# Reading a nanobody interface on an archaeal PKD domain

The target, a PKD domain-containing protein from a Thermoplasmata archaeon, has this sequence: MKVKARDTWGAASIWSESLNVTITDNTPPEVPEISGPAEGKPGSQYLYNLLTTDGQGQNIYYFVDWGDNTTTGWLGPYVSGTMIHVTHSWSEKGTYTIKAKAKDTFDAESDWGTLQVVMPTEYKFSLNGFLEHLLGMFPHMFPILRHLMGY

The starting binder, a nanobody of 124 residues, has this one: QVQLVESGGGLVQTGDSLRLSCAASGRTISNLVMGWFRQAPGKERELVAAIMPSGSITYYADFAKGRFTISRDNAKNMLYLRMSSLKPEDTAVYYCAASEADVINDSPDYWDYWGQGTQVTVSS

Modelled complex:
């Protein structure tokens, strides 16, 4: 809403377009967008992007729950619409759901945005696993190897 | 309380490569988030690339991905930006910046220390 001045009847006829402080109920920021790697190695650090806006242009804060019983706490304040980039590592293999929410300076909180991240079982070749499989497939071969492995 | 001094800018042609350096003094950069910003004439300063203290995590703006490489040498207290496949739209003053924060923020207002800048001009 806007105040509109009229020059008839003096300033008293000036309409309240600009002085109508738009008493809009405060709304929380938009649900954060989360982007970044959906897969990784346990123990490695990864970078995740967070972005949200507030409909009233207020500064915002982010809260990130990493799905591994750790959180960032409230990060901020930041200008609405500015992307930030945060790092995290997961020490254990598994599937984690990153959850992020935002709040404004009046503590109105958004819903959670989410991103699923998989820290798969290590793809590295397991020499013992390979040798055990090989020995199982060829029961009469590799007698020296069988001895060394205690088969 | 860190002083940052950029070097390596200049006039180059489209398609050329250029390496920017940033020498830090007054304190080690080893615990700082480091970054490069650029400002073209009439535009706002924008984040080009950033690198976390360990050097293992980097961020690149979309225009920089695949063309620019940020790196740091904490032992020498240096930050670098290697730019390849340069285009006229890369013409800007490039700034070294540092932050004590533990996040990378696209807004220049959240960076604590700044160099004077070095001009990069890319001709057609």
């Amino acid at each position: 809403m806007k105040v509109k001045a009229r020059d008839t009847w003096g300033a008293a006829s000036i309409w309240s377009e600009s002085l109508n402080v738009t008493i809009t109920d405060n709304t929380p920021p938009e649900v954060p967008e989360i982007s970044g790697p959906a897969e990784g190695k346990p123990g490695s650090q990864y970078l995740y992007n967070l972005l949200t806006t507030d409909g009233q242009g207020q500064n915002i804060y982010y809260f990130v729950d990493w799905g591994d019983n750790t959180t960032t706490g409230w990060l901020g304040p930041y200008v609405s619409g500015t992307m930030i980039h945060v790092t995290h590592s997961w020490s254990e293999k598994g599937t984690y759901t990153i959850k992020a929410k935002a709040k404004d300076t009046f503590d109105a909180e958004s819903d959670w945005g989410t991103l699923q991240v998989v820290m798969p079982t290590e793809y590295k070749f397991s020499l013992n696993g390979f040798l055990e499989h090989l020995l199982g497939m060829f029961p009469h071969m590799f007698p020296i190897l069988r001895h060394l492995m205690g088969y | 309380q860190v002083q940052l001094v950029e070097s390596g800018g200049g006039l180059v042609q489209t398609g050329d490569s250029l390496r920017l350096s940033c020498a830090a003094s007054g304190r080690t950069i080893s615990n700082l988030v480091m970054g490069w910003f650029r400002q073209a004439p009439g535009k706002e300063r924008e984040l080009v690339a950033a690198i976390m203290p360990s050097g293992s995590i980097t961020y690149y703006a979309d225009f920089a991905k695949g063309r620019f490489t940020i790196s740091r040498d904490n032992a020498k207290n240096m930050l670098y930006l290697r730019m390849s496949s340069l285009k006229p739209e890369d013409t800007a003053v490039y700034y070294c910046a540092a932050s004590e924060a533990d996040v990378i923020n696209d807004s220049p207002d959240y960076w604590d220390y700044w160099g004077q800048g070095t001009q990069v001009t890319v001709s057609s």

Residues are numbered sequentially along each chain, without an antibody numbering scheme. Nothing here has been tested at the bench: the structures and all effects on binding are a model's predictions.

The site consists of the target's strand residues L47 and M83 through T87, together with the loop residues Q45, L75, P77, Y78, V79 and T82. The binder's CDR2 presents M52, I57 and Y59 to the region around target Q45, L47, H85 and T87. Its CDR3 runs along the M83 to V86 strand, making backbone hydrogen bonds from I104 and D106, and reaches the target's P77 to V79 loop with Y110.

Each variant makes a single replacement in the best design so far and is compared with that design, which at first is the starting sequence.

## CDR2 and CDR3 across the site

M52S is predicted to render the binder far less potent at binding the target. The binder's M52, in CDR2, rests against target T87, whereas the serine variant cannot be placed on the target with confidence. Serine is much shorter and more polar than methionine, so it probably cannot supply the same nonpolar contact with the threonine.

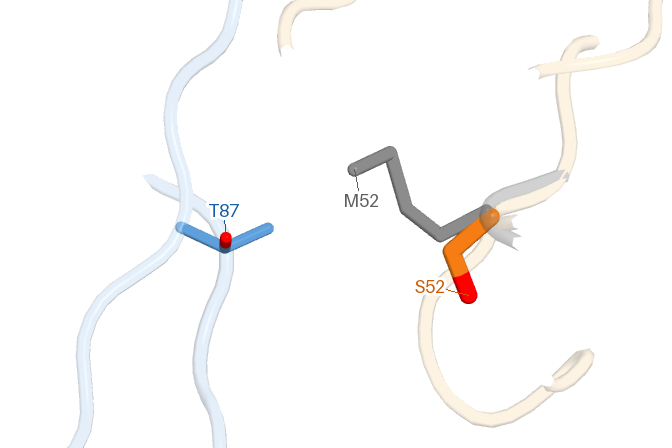
M52S near target T87, with the variant laid onto the earlier design's pose; in the close-ups, the old side chain is gray, the new one orange and the target's residues blue. These views use one predicted model apiece and draw its polar contacts as dashes; the text counts only contacts that most of the models share.

Assuming the binder acquires D106E, the complex is expected to be less stable. In CDR3, D106 lies against target M83, pairs with it backbone to backbone, and hydrogen bonds to target H85. Glutamate keeps the charge but carries it one methylene farther out. The model finds no dependable arrangement for this complex, so we cannot say which interaction, if any, the extra length disturbs.

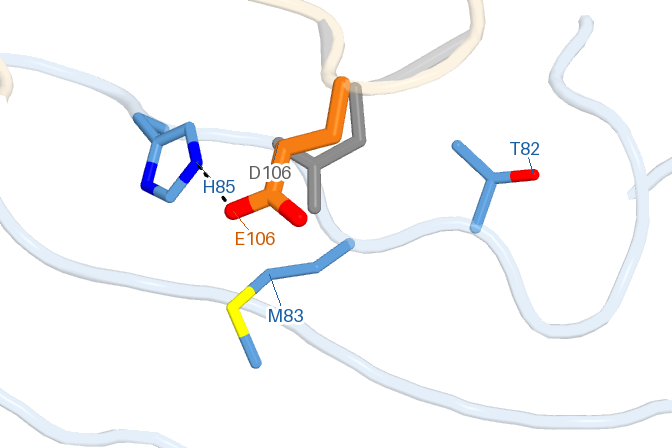
D106E with target T82, M83 and H85.

After Y110W, the predicted affinity is much lower. The binder's Y110 leans on target Y78 and V79 and hydrogen bonds to the backbone of P77 and V79. With tryptophan, the binding geometry becomes uncertain. A plausible reading is that the larger ring system fits this loop poorly and cannot put a hydrogen bond donor where the loop would accept one.

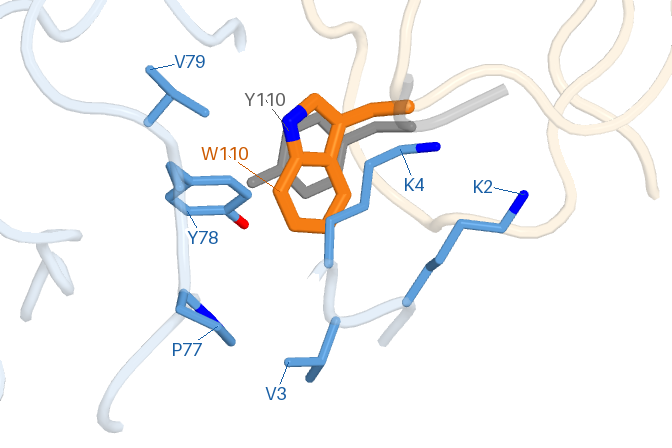
Y110W with target P77, Y78 and V79, along with K2, V3 and K4.

The I104L variant shows greatly reduced binding in the model. I104 of CDR3 both packs against target H85 and pairs with its backbone, and the leucine version yields no trustworthy pose. The residues are isomers, but isoleucine branches at the beta carbon, which favors an extended backbone. That preference may matter where the binder has to lie alongside a target strand.

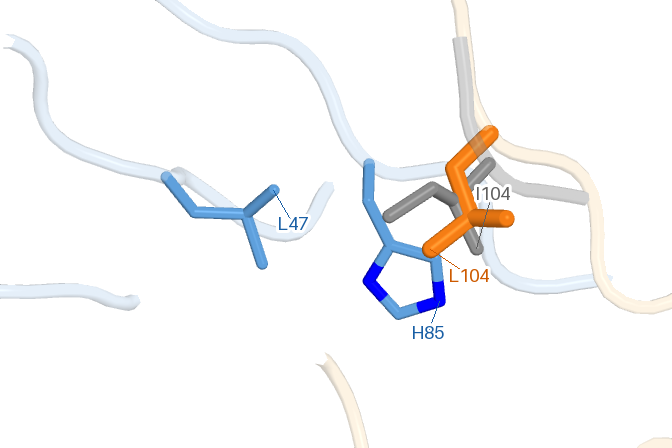
I104L with target L47 and H85.

I57K is probably a much worse binder. The CDR2 isoleucine sits against target Q45 and L47, and with lysine in its place the model no longer settles on a pose. Exchanging a compact hydrocarbon for a flexible, charged side chain likely spoils the nonpolar contact with L47.

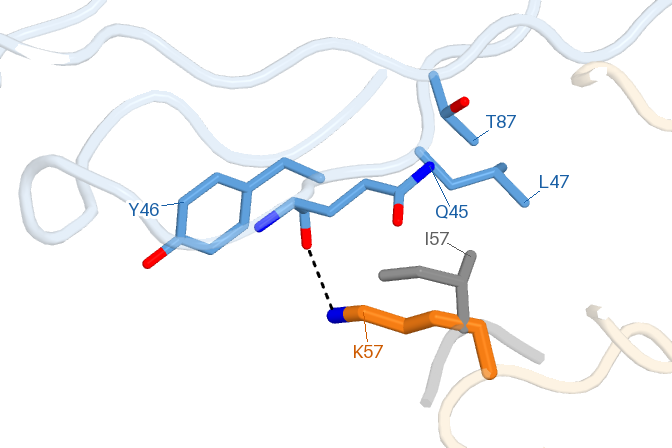
I57K with target Q45, Y46, L47 and T87.

When we try a large ring in the middle of CDR3, the same reasoning about size and fit applies, so consider next the residues facing the target strand.

## CDR3 beside target M83 and I84

When N105Y is introduced into the best design so far, still the starting sequence, predicted binding is sharply weakened. The binder's N105 packs against target I84 and lies between the residues that pair with the target's backbone. The tyrosine variant has no reliable placement, perhaps because a large ring here keeps CDR3 from approaching the strand.

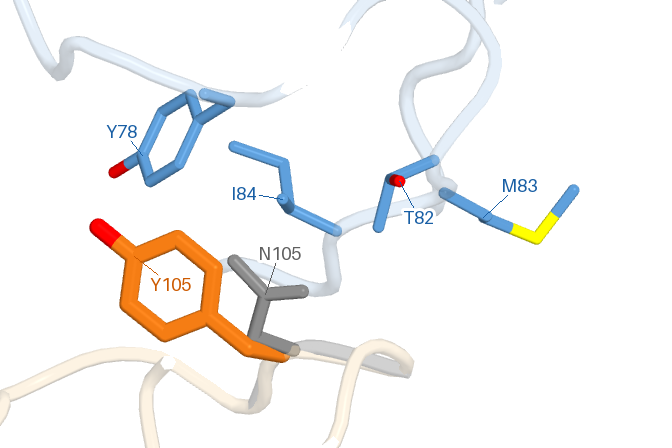
N105Y with target Y78, T82, M83 and I84, the variant laid onto the earlier design's pose.

N105A is predicted to make the binder far more potent. Where asparagine pressed on target I84, alanine only brushes Y78, T82, M83 and I84, and elsewhere the binder's Y110 gains contact with target T82. Taken with the tyrosine result, this suggests that space is tight: a methyl group may let CDR3 settle without burying a polar amide. N105A is carried forward, and this becomes the best design so far.

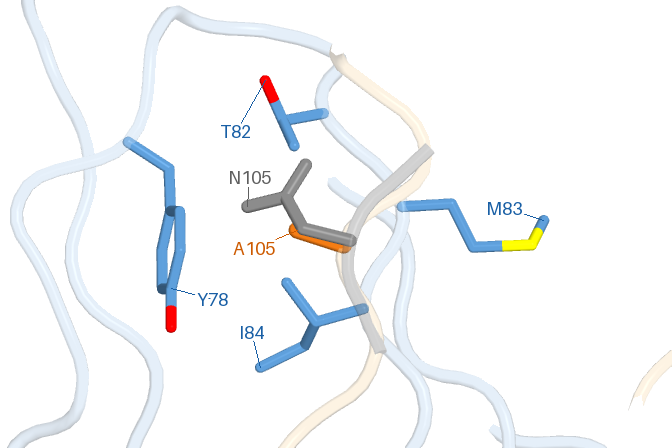
N105A with target Y78, T82, M83 and I84.

If this design acquires D106T, the modelled complex is much less stable. D106 now packs against both M83 and H85 of the target while retaining its hydrogen bonds to them. Threonine leaves the pose in doubt. Being neutral and branched close to the backbone, it may be a poor stand-in for a carboxylate reaching toward the histidine.

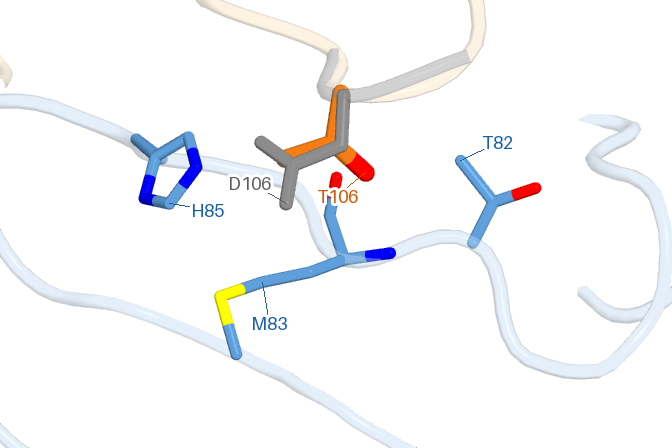
D106T with target T82, M83 and H85, the variant laid onto the earlier design's pose.

## CDR2 over target L47

After I57N, the computed affinity is lower. The binder's isoleucine touched target Q45 and L47; asparagine keeps Q45, hydrogen bonds to its backbone and touches T87, but loses L47. The new hydrogen bond apparently does not repay the lost hydrophobic packing. Lysine and asparagine both point to a preference for a nonpolar side chain here.

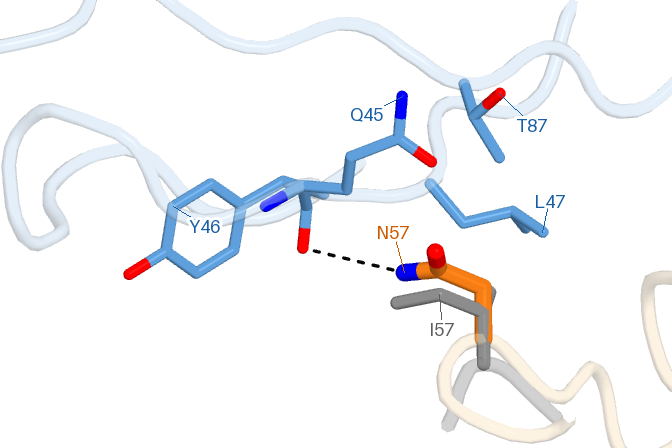
I57N with target Q45, Y46, L47 and T87.

The Y59S variant shows much poorer predicted binding. The binder's Y59 lays its ring against target L47 and H85, which serine scarcely reaches. Losing that packing is a likely cost in this design, although one comparison cannot tell us whether the ring is needed in every sequence context.

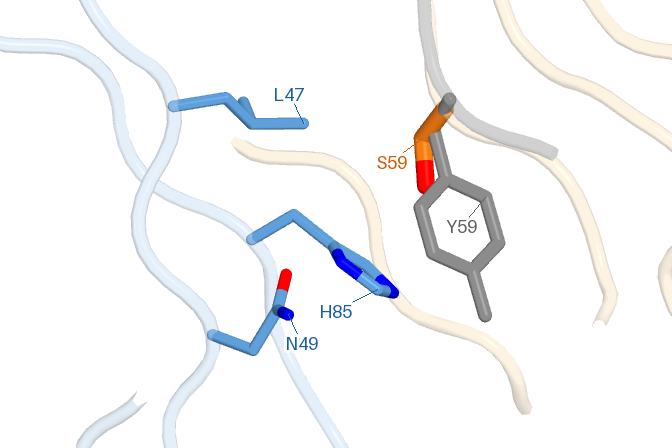
Y59S with target L47, N49 and H85.

## CDR3 between the Y78 loop and V86

Y110F is probably a worse binder. In the best design so far, Y110 packs against target Y78 and T82 and hydrogen bonds to the backbone of V79. Phenylalanine, which lacks the hydroxyl, keeps only the Y78 contact. The binder's A105 gains packing on target Y78, and its S107 on target T82, without making up the difference. We can infer that a polar link to the loop's backbone is worth having.

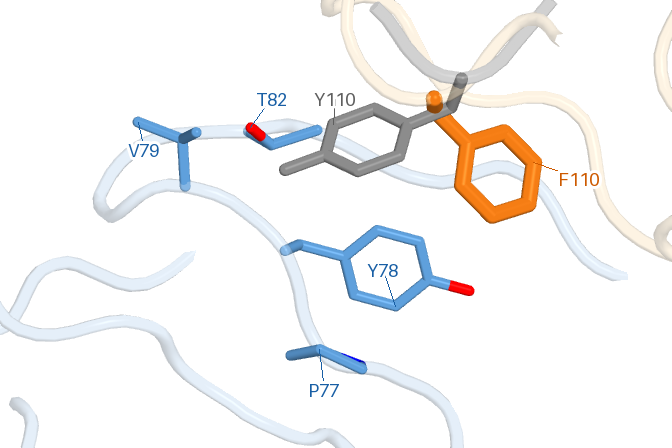
Y110F with target P77, Y78, V79 and T82.

When D106E is introduced again, now alongside A105, binding is predicted to be greatly weakened. This time the glutamate can be placed, and it reproduces the aspartate's backbone pairing with target M83, its packing on M83 and H85, and its hydrogen bond to H85. The contacts do not explain the loss.

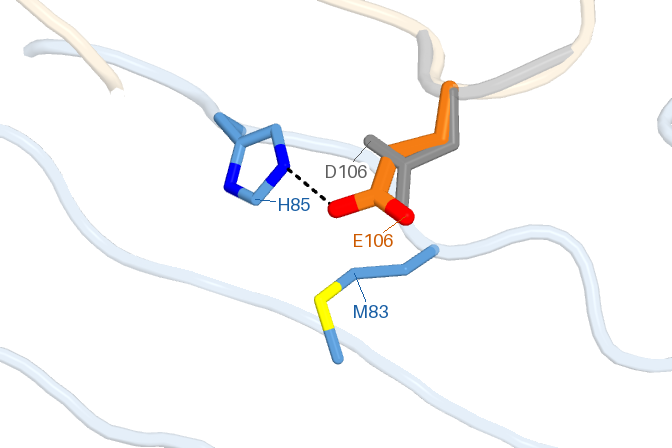
D106E with target M83 and H85, the old binder laid onto the new pose.

V103P renders the binder far less potent, according to the model. V103 of CDR3 packs against target V86, and proline retains that contact while adding L75 and I84. Touching more residues need not mean binding better. Proline restricts the backbone, which may be costly directly before I104, where the binder pairs with the target strand.

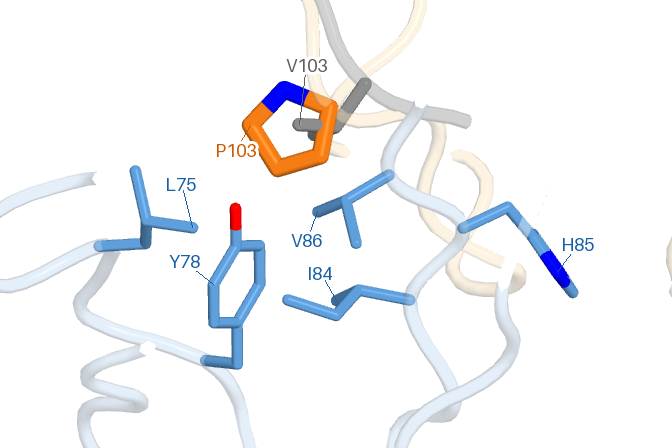
V103P with target L75, Y78, I84, H85 and V86.

With S107G, the complex is expected to be more stable. The binder's serine only grazes target T82, and glycine does the same, so the contacts offer no explanation. One possibility is that glycine's wider range of backbone angles eases the shape of CDR3 just after D106. S107G joins N105A in the best design so far.

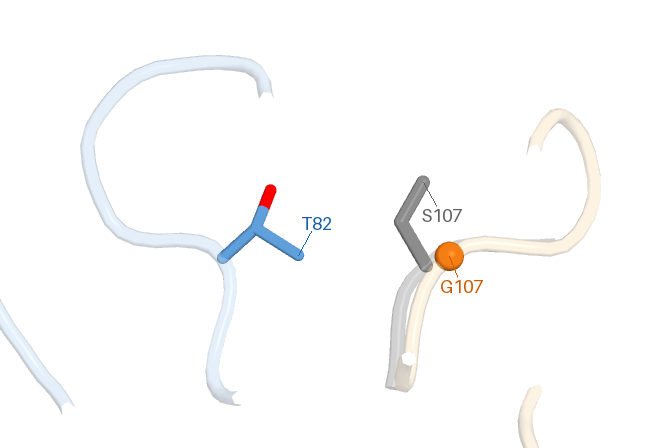
S107G with target T82.

After V103Y, the predicted affinity is much lower. The binder's valine still rests on target V86 in the parent design, but the tyrosine variant has no convincing pose. The ring may be too large for the space. Together with the proline result, this suggests that the position suits a compact side chain on a backbone free to stay extended.

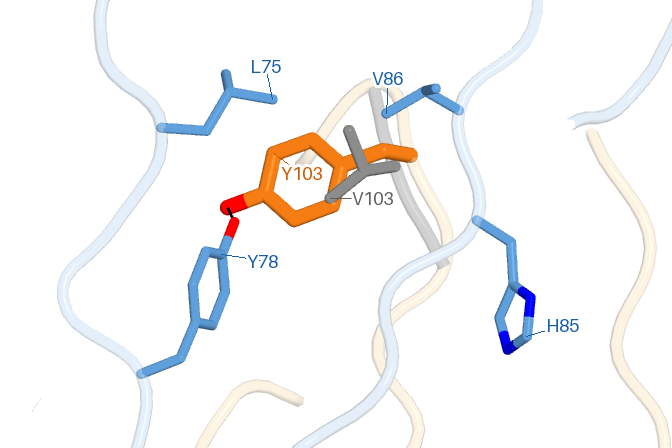
V103Y with target L75, Y78, H85 and V86.

## Around target H85 and Y78

The D106E variant of the design carrying A105 and G107 shows essentially unchanged binding in the model. Here aspartate hydrogen bonds to the backbone of target M83 and to H85; glutamate does likewise and also packs against both. A replacement that was harmful in the earlier backgrounds is thus tolerated in this one. The neighboring glycine might accommodate the longer side chain, though the contacts do not establish that. With no gain, D106 stays.

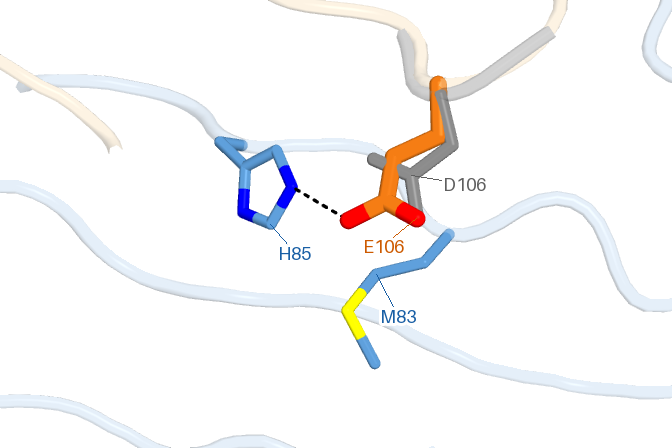
D106E with target M83 and H85.

Y59S, in this same background, is probably a neutral change. As before, the binder's tyrosine packs on target L47 and H85 while serine hardly touches them, yet the large penalty has gone. The local contacts cannot account for the difference. Since the parent designs differ only at position 107, the value of the ring appears to depend on CDR3. Y59 is retained.

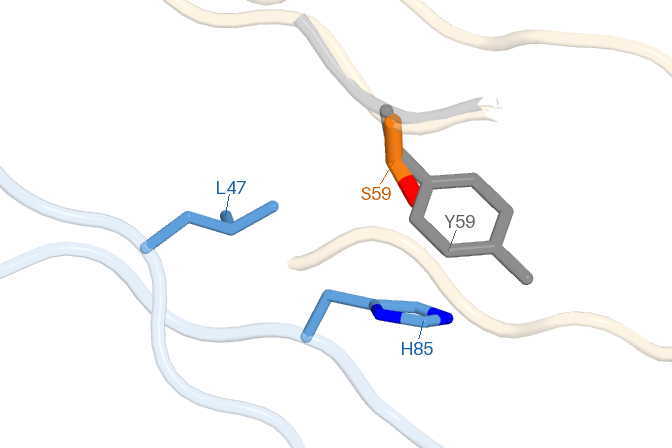
Y59S with target L47 and H85.

When Y110N is introduced into the best design so far, predicted binding is improved. The binder's tyrosine packed against target Y78 and T82 and hydrogen bonded to the backbone of V79. Asparagine keeps the Y78 contact, gives up T82, and hydrogen bonds to the backbone of P77 instead. Set beside tryptophan and phenylalanine, which were tried in earlier backgrounds, this suggests that a well-placed polar group matters more here than aromatic bulk. Y110N is kept.

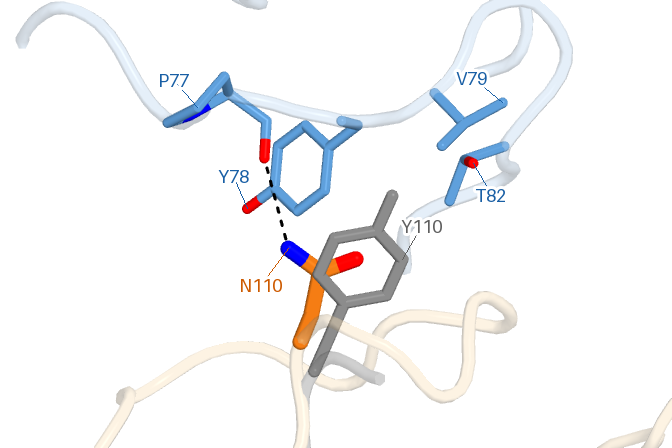
Y110N with target P77, Y78, V79 and T82.

## The assembled interface

The best design overall carries N105A, S107G and Y110N, all in CDR3. It is predicted to bind far better than the starting nanobody, and its interface is modelled with confidence.

Its sequence is: QVQLVESGGGLVQTGDSLRLSCAASGRTISNLVMGWFRQAPGKERELVAAIMPSGSITYYADFAKGRFTISRDNAKNMLYLRMSSLKPEDTAVYYCAASEADVIADGPDNWDYWGQGTQVTVSS

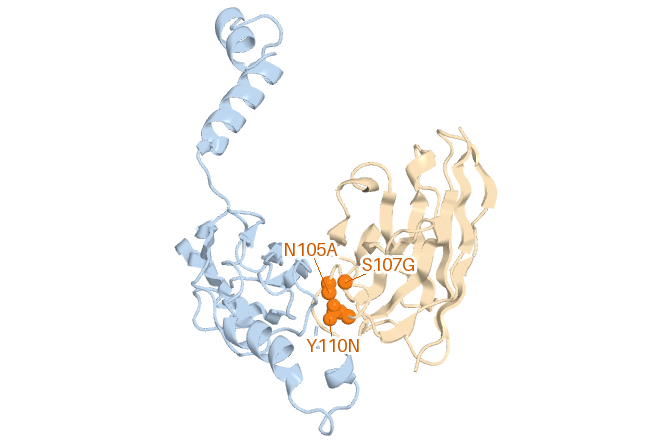
The whole final complex, with the target in pale blue, the binder in pale orange and the side chains that differ from the start as orange spheres.

For this target, the predictions favor a CDR3 that lies closely along the M83 to V86 strand, with binder I104 and D106 pairing with the backbone of target H85 and M83. They favor valine at binder position 103 against target V86, isoleucine at 104, and a carboxylate at 106 for target H85, where aspartate is the safer choice. Small residues do best on either side of that aspartate: alanine at 105, which ends up against target Y78, and glycine at 107. Position 110 does best with a side chain that can hydrogen bond to the backbone of the target's P77 to V79 loop while touching Y78, as asparagine does.

In CDR2, the predictions favor nonpolar packing, with binder M52 on target T87 and binder I57 on target Q45, L47 and T87. Binder Y59 covers target L47 and H85, though serine is tolerated there once G107 is present.

The replacements to avoid, on these predictions, are bulky rings at binder positions 103 and 105, proline at 103, leucine at 104, threonine at 106, tryptophan or phenylalanine at 110, and polar or charged substitutes for M52 and I57.